Antibody substitutions against a NarL/FixJ family response regulator

A tyrosine near the end of the target chain sits at the center of this site, ringed by the first two heavy-chain binding loops of an antibody Fv. The target is a DNA-binding NarL/FixJ family response regulator from Streptosporangiaceae, possibly just one domain of it.

Target sequence: MSRLRALLESLPEGLVVRAVSPHAILIADPDADEFLTKRESAVLGLVAQGLTNVQIARKLEISPRTVEKHVENARGKLGAANRTEAALLAYGITA

Starting design: VH: QVQLVQSGAEVKKPGASVKLSCKASGYKFTRLALHWVRQAPGQSLEWLGWIALDVDVTQYSQKFQDRVTITRDTSARTSYMELSSLRSGDTAVYFCARFIPPLDYEKQDYWGKGTLVTVSS VL: DIQMTQSPDSLAVSLGERATINCKSSQSLYYSSLKKNFLAWYQQKPGQPPKVLIYWASNRASGVPDRFSASGSGTDFTLTISSLQAADVAVYYCHQSLKTPFTFGQGTKVEIK

Backbone model:
Amino acid sequence: MSRLRALLESLPEGLVVRAVSPHAILIADPDADEFLTKRESAVLGLVAQGLTNVQIARKLEISPRTVEKHVENARGKLGAANRTEAALLAYGITA
Amino acid sequence: QVQLVQSGAEVKKPGASVKLSCKASGYKFTRLALHWVRQAPGQSLEWLGWIALDVDVTQYSQKFQDRVTITRDTSARTSYMELSSLRSGDTAVYFCARFIPPLDYEKQDYWGKGTLVTVSS
Amino acid sequence: DIQMTQSPDSLAVSLGERATINCKSSQSLYYSSLKKNFLAWYQQKPGQPPKVLIYWASNRASGVPDRFSASGSGTDFTLTISSLQAADVAVYYCHQSLKTPFTFGQGTKVEIK
């Protein structure tokens, strides 16, 4: 606990830090180009705008199922519990 | 270290448009949510909208959506805010800001110094 | 839109005395999955941009002195300056970032009596 706390306090600003188990944490740079794909970022940006998956699908000219896949992949990468939290982690905004 | 550098003061006549800039430096730019906020003299802050600087996503306050356009130039790491059909009530300092992230360990927000826009006949 | 209402509009307090500012939102700011209130307090001095003092209703931002404290949940929030200093003369705003449009209270001007 104290060693982990010291490490977390030394991390550069702007990192995502989330627990993924009782003994493991995720540390990620949300600004790294390879972290979220361009489609994942666009989908989460539109989630942050308040669009439904159907509206996002129409705007991006893809299927709603493909939107759901992008949301799920981005949620997994960010350690988010739901689509709203994923948008929060990516852009700091909910609708 | 993040810095938000804003363009200089503007004087405009009613009915004109103004386009302001905000350059983000000293930070990775790819997922920066940049907010535009204004403050009329002696009054509170009023949120205008936000833009993602990595993808083509914007959102506007409903009050301003007919007159405000927020854009970006990703290669220049710059956001622009254009307000059209200016009126005297649009006289304000216009800020760009990056709010404190809700789940990040970063404990500080960042604001530009603001750009004064004066609308007078 | 979530309306943010502060009280009082202005406050004159002697140096070293306690200043208390209240903020009420028209809707709950509590986000249950994160167990956080999306309420922040800002300080603004003349000619400067706002500076965040408190985020998530009660957490001090980096470099904020511990004489600043805040509490509240749901719709009712309080900022307290336990011992007012000359440097604390400013306008204070509460701000919600739960739902767009993000909104600010009308501000509370704090002055030395």

Every structure and every effect on binding described here is computed, not measured. Numbering runs sequentially along each chain, not by an antibody scheme. Binder residues are marked heavy or light, and all others belong to the target. Each round starts from the best design so far and is compared with it.

Round 1. Light Ser33→Leu replaces a CDR-L1 serine that grazes target Asn82. The variant is predicted to bind worse and is dropped. The leucine finds no lasting partner, and heavy Thr30 loses its hydrogen bond to the target. A greasy side chain probably gains little at this polar edge.

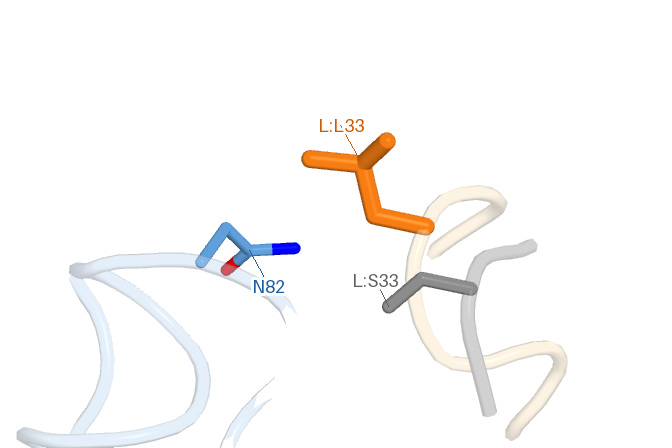
Light Ser33→Leu near target Asn82, with the old side chain gray, the new one orange and the target blue. Each close-up shows one of several predicted models, with close polar atoms joined by dashes; only those that persist from model to model count as bonds in the text.

Round 2. Heavy Thr30→Lys changes a CDR-H1 residue that hydrogen-bonds to the backbone of target Asp31 and rests against Asp33. This design is predicted to bind better, and the lysine is carried forward. It forms a salt bridge with Asp33. Pairing a positive charge with this acidic loop appears to outweigh losing the hydrogen bond and the contact between heavy Lys28 and Asp31.

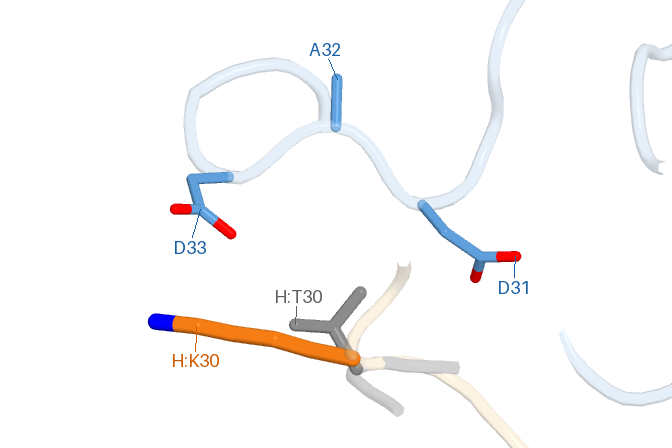
Heavy Thr30→Lys beside target Asp31, Ala32 and Asp33.

Round 3. In CDR-H2, heavy Asp54→Glu lengthens a side chain that lies against target Tyr91 and hydrogen-bonds to it. Predicted binding is worse, so aspartate stays. Glutamate holds no steady contact, and heavy Arg31 rearranges its hydrogen bonds. With the charge unchanged, the likely cause is reach: an extra methylene carries the carboxylate out of position.

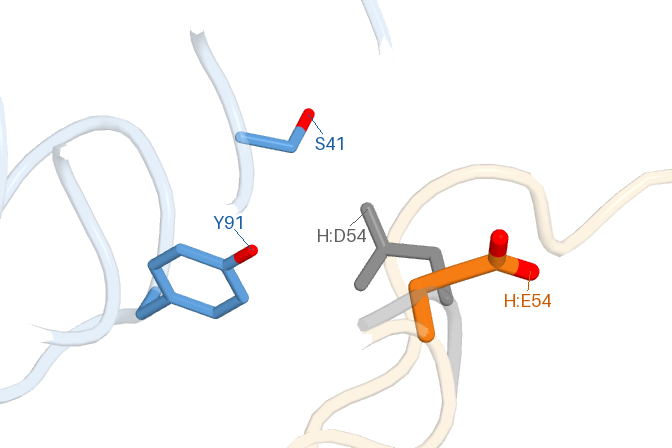
Heavy Asp54→Glu with target Ser41 and Tyr91.

Round 4. Light Tyr31→Asn removes a CDR-L1 ring that leans on target Thr84. The result is predicted to bind better and becomes the best design so far. Asparagine only brushes Thr84 and Thr94. Meanwhile heavy Arg31, Val55 and Val57 gain contact with target Ala90, Lys38 and Ala42 respectively, though the arginine gives up hydrogen bonds. The smaller residue may let the heavy chain settle more favorably.

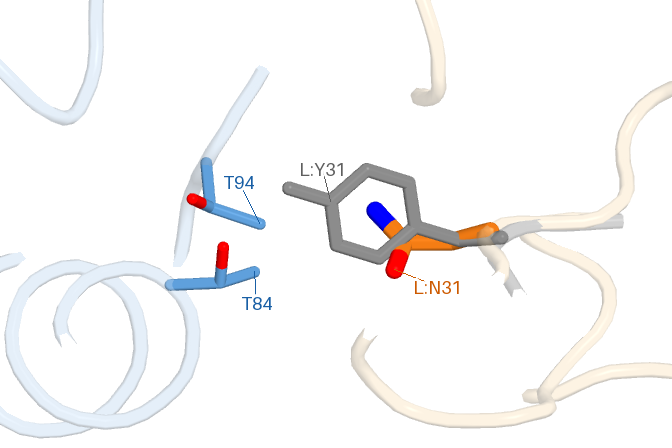
Light Tyr31→Asn with target Thr84 and Thr94, the old binder overlaid on the new pose.

Round 5. The substitutions are heavy Glu106→Tyr + light Asn31→Trp + light Leu34→Phe. Beforehand, the CDR-H3 glutamate grazes target Arg5, the asparagine brushes Thr84 and Thr94, and the leucine sits against Thr84 and Glu85. The combination is predicted to bind far worse and is discarded. Tyrosine reaches Glu13, tryptophan covers Thr84 and Thr94, and phenylalanine meets Glu85, Leu88 and Leu89. However, the pose shifts and CDR-H2 loses contacts at Lys38, Ala42 and Gln49. The added bulk may lever that loop away, though no single substitution can be blamed.

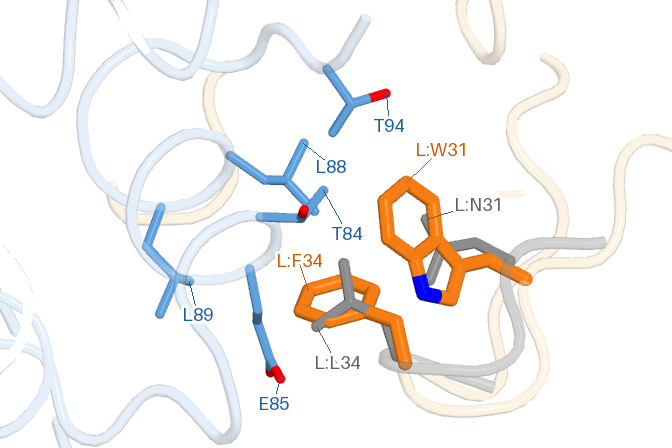
Light Asn31→Trp + light Leu34→Phe with target Thr84, Glu85, Leu88, Leu89 and Thr94, the old binder overlaid on the new pose.

Round 6. Heavy Leu32→Ile + heavy Asp104→Glu + light Leu34→Tyr alters a faint contact with target Tyr91, a salt bridge to Arg18, and packing against Thr84 and Glu85, respectively. Together they are predicted to bind worse, and none is kept. Isoleucine has no stable partner, glutamate lies against Gly14, and tyrosine contacts Glu85 and Leu88. Losing the Arg18 salt bridge is a plausible cost, but the effects cannot be separated.

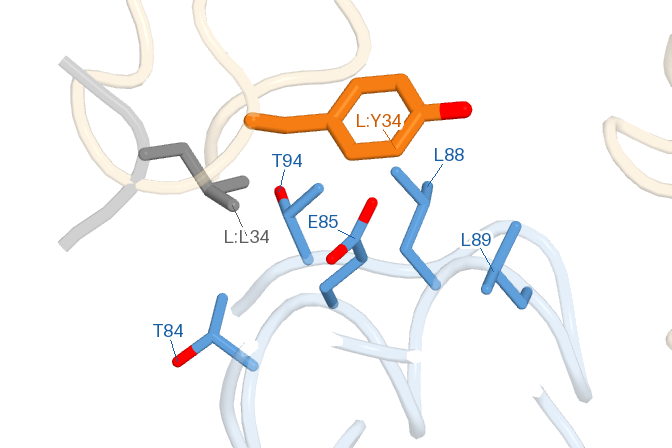
Light Leu34→Tyr among target Thr84, Glu85, Leu88, Leu89 and Thr94.

Round 7. Heavy Glu106→Tyr now appears alone, replacing the glutamate that skims target Arg5. Predicted binding is about the same, and glutamate remains. The tyrosine makes no persistent contact, which suggests a peripheral position and makes this substitution an unlikely sole cause of the drop in round 5.

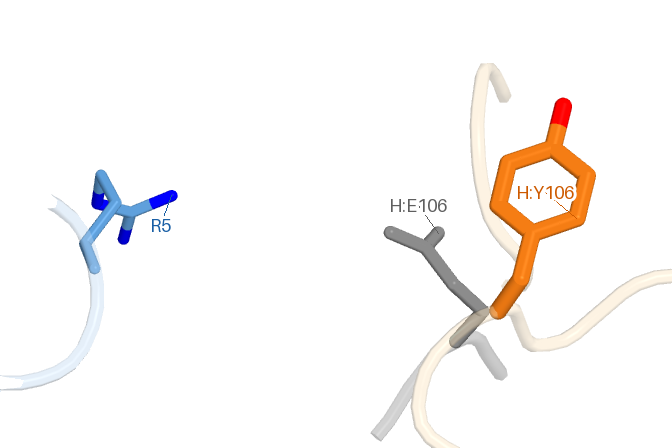
Heavy Glu106→Tyr near target Arg5.

Round 8. Heavy Arg31→Trp replaces a CDR-H1 arginine that lies along target Leu36, Ala90 and Tyr91 and hydrogen-bonds to the Ala90 backbone, close to the like charge of Arg18. The variant is predicted to bind worse and is set aside. Tryptophan keeps none of those contacts steadily. A rigid ring apparently cannot follow the path of the flexible arginine, and any relief from repulsion fails to compensate.

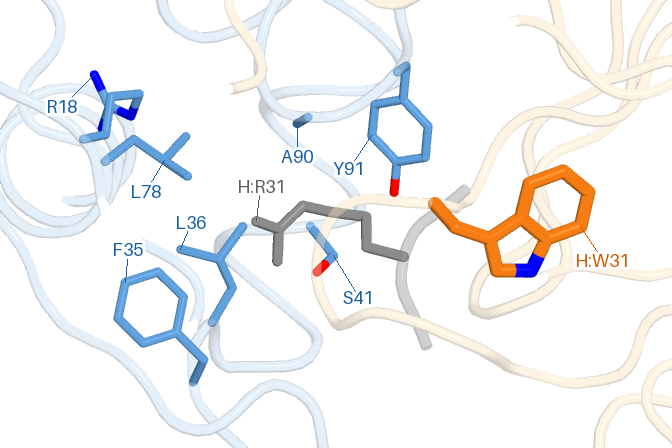
Heavy Arg31→Trp amid target residues including Arg18, Leu36, Ala90 and Tyr91.

Round 9. Light Ser33→Gly removes a side chain that now rests on target Thr84. The prediction is for worse binding, so serine is retained. Glycine makes a backbone hydrogen bond to Asn82, but the Thr84 contact goes, as does that between heavy Trp50 and Tyr91. Lost packing and a floppier loop may both contribute.

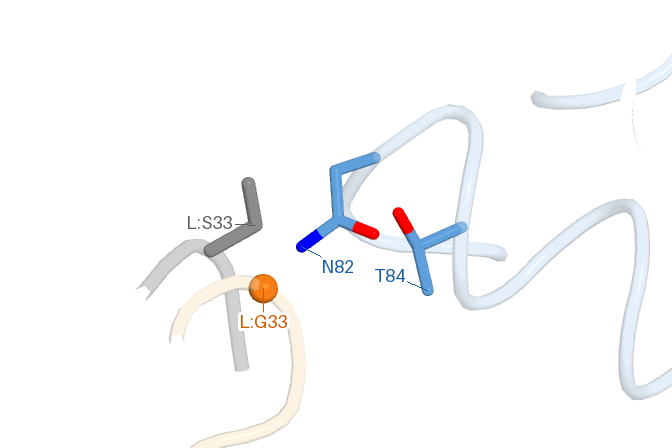
Light Ser33→Gly with target Asn82 and Thr84.

Round 10. Heavy Lys30→Glu + heavy Asp54→Glu + heavy Ile100→Phe changes the salt-bridge partner of target Asp33, the hydrogen-bond partner of Tyr91, and a CDR-H3 residue just within reach of Gly92. This design is predicted to bind far worse and is dropped. Heavy Glu30 has no steady contact, heavy Glu54 moves to Ser41, and phenylalanine still only grazes Gly92. Placing a negative charge beside the acidic loop probably compounds the penalty seen in round 3.

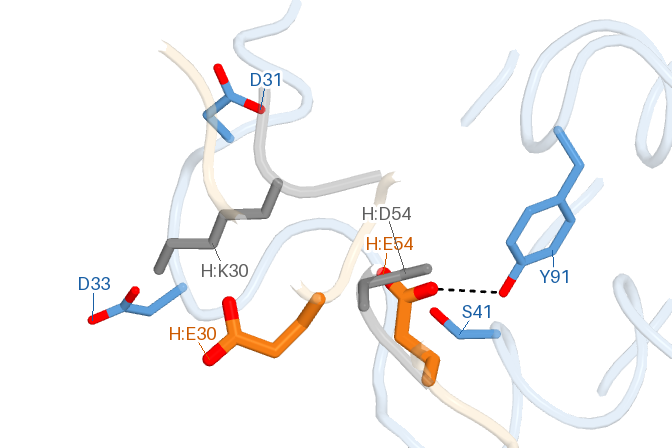
Heavy Lys30→Glu + heavy Asp54→Glu with target Asp31, Asp33, Ser41 and Tyr91.

Round 11. Heavy Pro101→Gln + heavy Tyr105→Leu + heavy Glu106→Tyr reworks CDR-H3. The proline has no lasting contact, the tyrosine hydrogen-bonds to target Arg5 and lies against Arg5, Leu8 and Val17, and the glutamate skims Arg5. Binding is predicted to be essentially unchanged, and the set is not adopted. Glutamine hydrogen-bonds to the Leu88 backbone and the new tyrosine to the Glu9 backbone, while leucine keeps only Leu8. Heavy Pro102 and Leu103 lose some packing, so gains and losses may cancel.

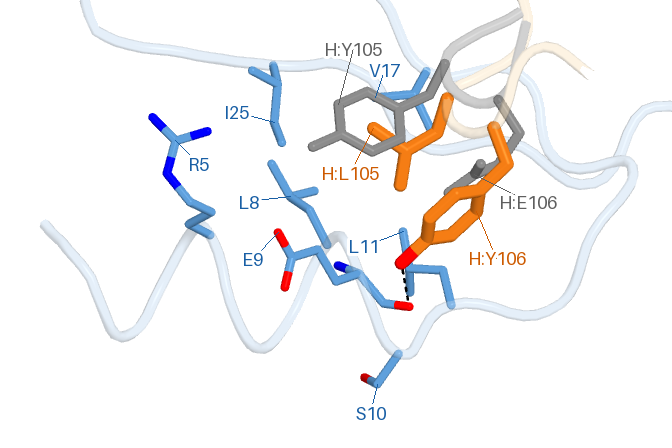
Heavy Tyr105→Leu + heavy Glu106→Tyr with target residues including Arg5, Leu8, Glu9 and Val17.

Round 12. Heavy Ile100→Val trims the side chain that grazes target Gly92. The prediction hardly moves, and isoleucine stays. Valine makes the same marginal contact, suggesting that the missing methyl group does little at the interface.

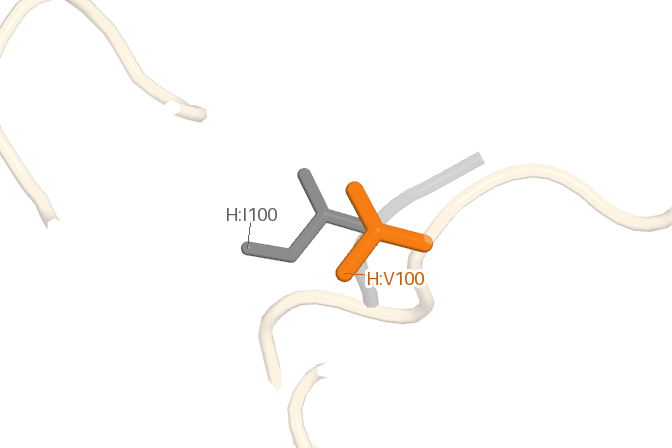
Heavy Ile100→Val, with no target residue near enough to draw.

Round 13. The substitutions are heavy Thr58→Val + light Ser33→Pro + light Phe102→Tyr. The threonine's backbone hydrogen-bonds to target Gln49, the serine touches Thr84, and the CDR-L3 phenylalanine lies against Ile93. The design is predicted to bind better, and all three are carried forward. Valine keeps the backbone bond, proline keeps the Thr84 contact, and tyrosine only brushes Ile93 and Thr94. These contacts do not explain the gain. Proline might stiffen CDR-L1, but its contribution is not isolated.

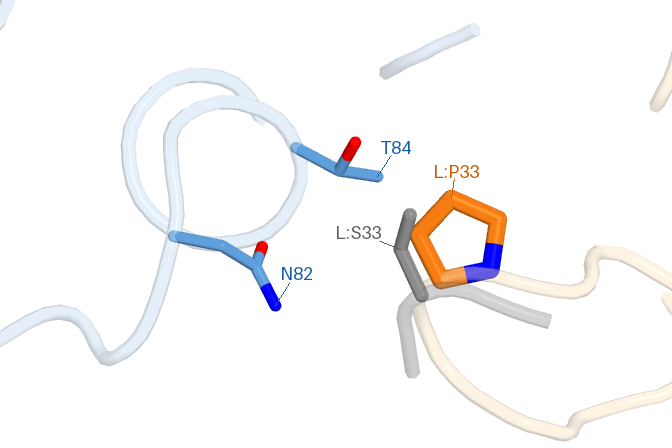
Light Ser33→Pro beside target Asn82 and Thr84.

Round 14. Light Asn31→Ser shortens a residue in glancing contact with target Thr84 and Ala95. Worse binding is predicted, so asparagine remains. Serine has no steady contact, and light Trp56 leaves Leu88 while light Phe38 moves onto it. Read with round 4, this suggests a preference for intermediate size, with tyrosine too large and serine too small.

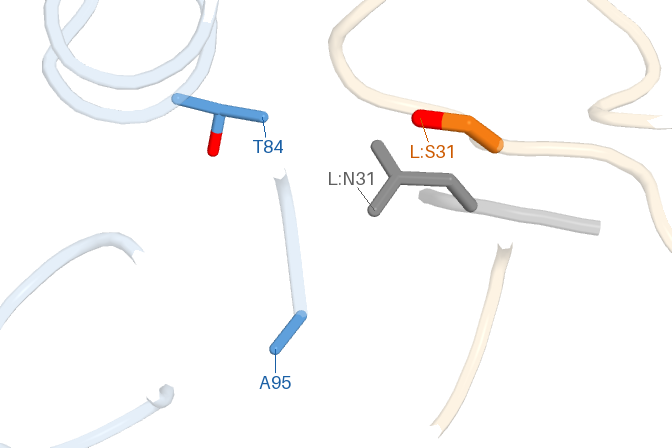
Light Asn31→Ser with target Thr84 and Ala95.

Round 15. Heavy Tyr105→Trp enlarges the ring resting on target Leu8 and Val17. The variant is predicted to bind about as well, and tyrosine is kept. Tryptophan covers the same residues, so this hydrophobic patch seems to accept either ring without rewarding extra area.

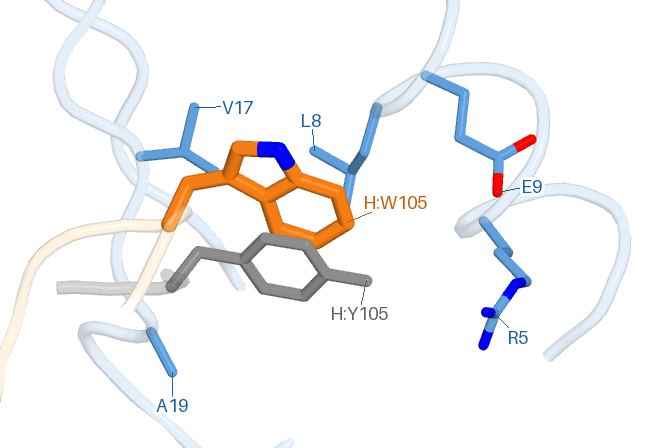
Heavy Tyr105→Trp with target Arg5, Leu8, Glu9, Val17 and Ala19.

Round 16. Heavy Phe29→Ser + heavy Val55→Met + light Pro33→Arg changes a phenylalanine lying on target Val16 and Pro30, a valine fitted against Lys38, Ser41 and Ala42, and the proline on Thr84. The combination is predicted to bind far worse and is discarded. The complex cannot be modelled reliably, so no new contacts can be read. Lost aromatic packing, crowding at the helix and a loosened CDR-L1 are all possible causes.

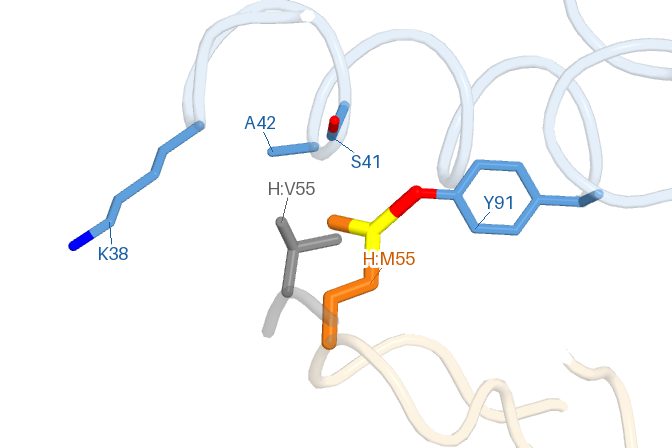
Heavy Val55→Met with target Lys38, Ser41, Ala42 and Tyr91.

Round 17. Heavy Arg31→Asn shortens the side chain that runs along target Leu36, Ala90 and Tyr91, near Arg18. This variant is predicted to bind worse, and arginine stays. Asparagine hydrogen-bonds to Ser41 and Tyr91 and still touches the tyrosine, but no longer reaches Leu36 or Ala90. As with tryptophan, the likely cost is losing arginine's long, adaptable contact surface.

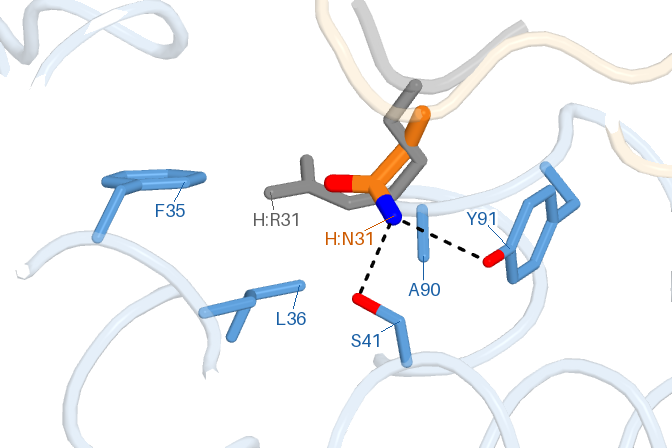
Heavy Arg31→Asn with target Phe35, Leu36, Ser41, Ala90 and Tyr91.

The best design overall comes from round 13 and carries heavy Thr30→Lys + heavy Thr58→Val + light Tyr31→Asn + light Ser33→Pro + light Phe102→Tyr. It is predicted to bind far better than the start, and its interface is modelled with confidence.

Final design: VH: QVQLVQSGAEVKKPGASVKLSCKASGYKFKRLALHWVRQAPGQSLEWLGWIALDVDVVQYSQKFQDRVTITRDTSARTSYMELSSLRSGDTAVYFCARFIPPLDYEKQDYWGKGTLVTVSS VL: DIQMTQSPDSLAVSLGERATINCKSSQSLYNSPLKKNFLAWYQQKPGQPPKVLIYWASNRASGVPDRFSASGSGTDFTLTISSLQAADVAVYYCHQSLKTPYTFGQGTKVEIK

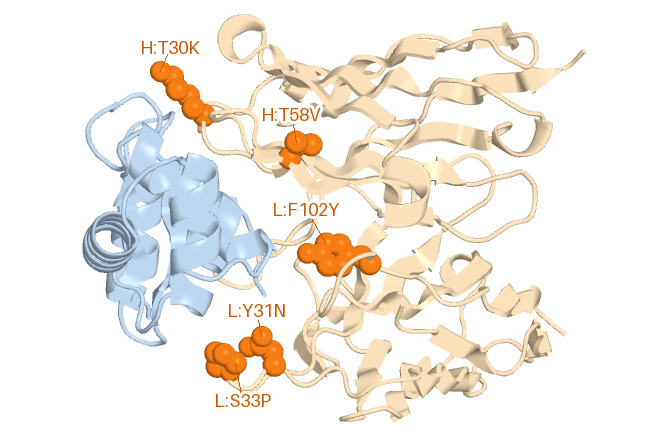
The whole final complex, with the target pale blue, the binder pale orange and side chains that differ from the start as orange spheres.

The predictions favor a binder that surrounds target Tyr91. Heavy Asp54 supplies a short hydrogen-bonding side chain and heavy Arg31 a long, flexible one, while heavy Ala33, Trp50 and Ala52, never varied here, complete the enclosure. Nearby, a positive charge at heavy position 30 suits target Asp33. Heavy Val55 and Val57 lie compactly against the neighboring helix, and heavy Phe29, Pro102 and Leu103 cover hydrophobic surface, though no round isolates their contributions.

On the light chain, the predictions favor modest side chains near target Thr84: asparagine at position 31, leucine at 34, and proline at 33, the last two supported only by combined substitutions. Heavy positions 100, 105 and 106 tolerate some change without predicted gain. The models disfavor lengthening heavy Asp54, replacing heavy Arg31 with a rigid or short residue, and putting leucine or glycine at light position 33. They also disfavor combinations that face the acidic loop with a negative charge or load CDR-L1 with aromatic rings.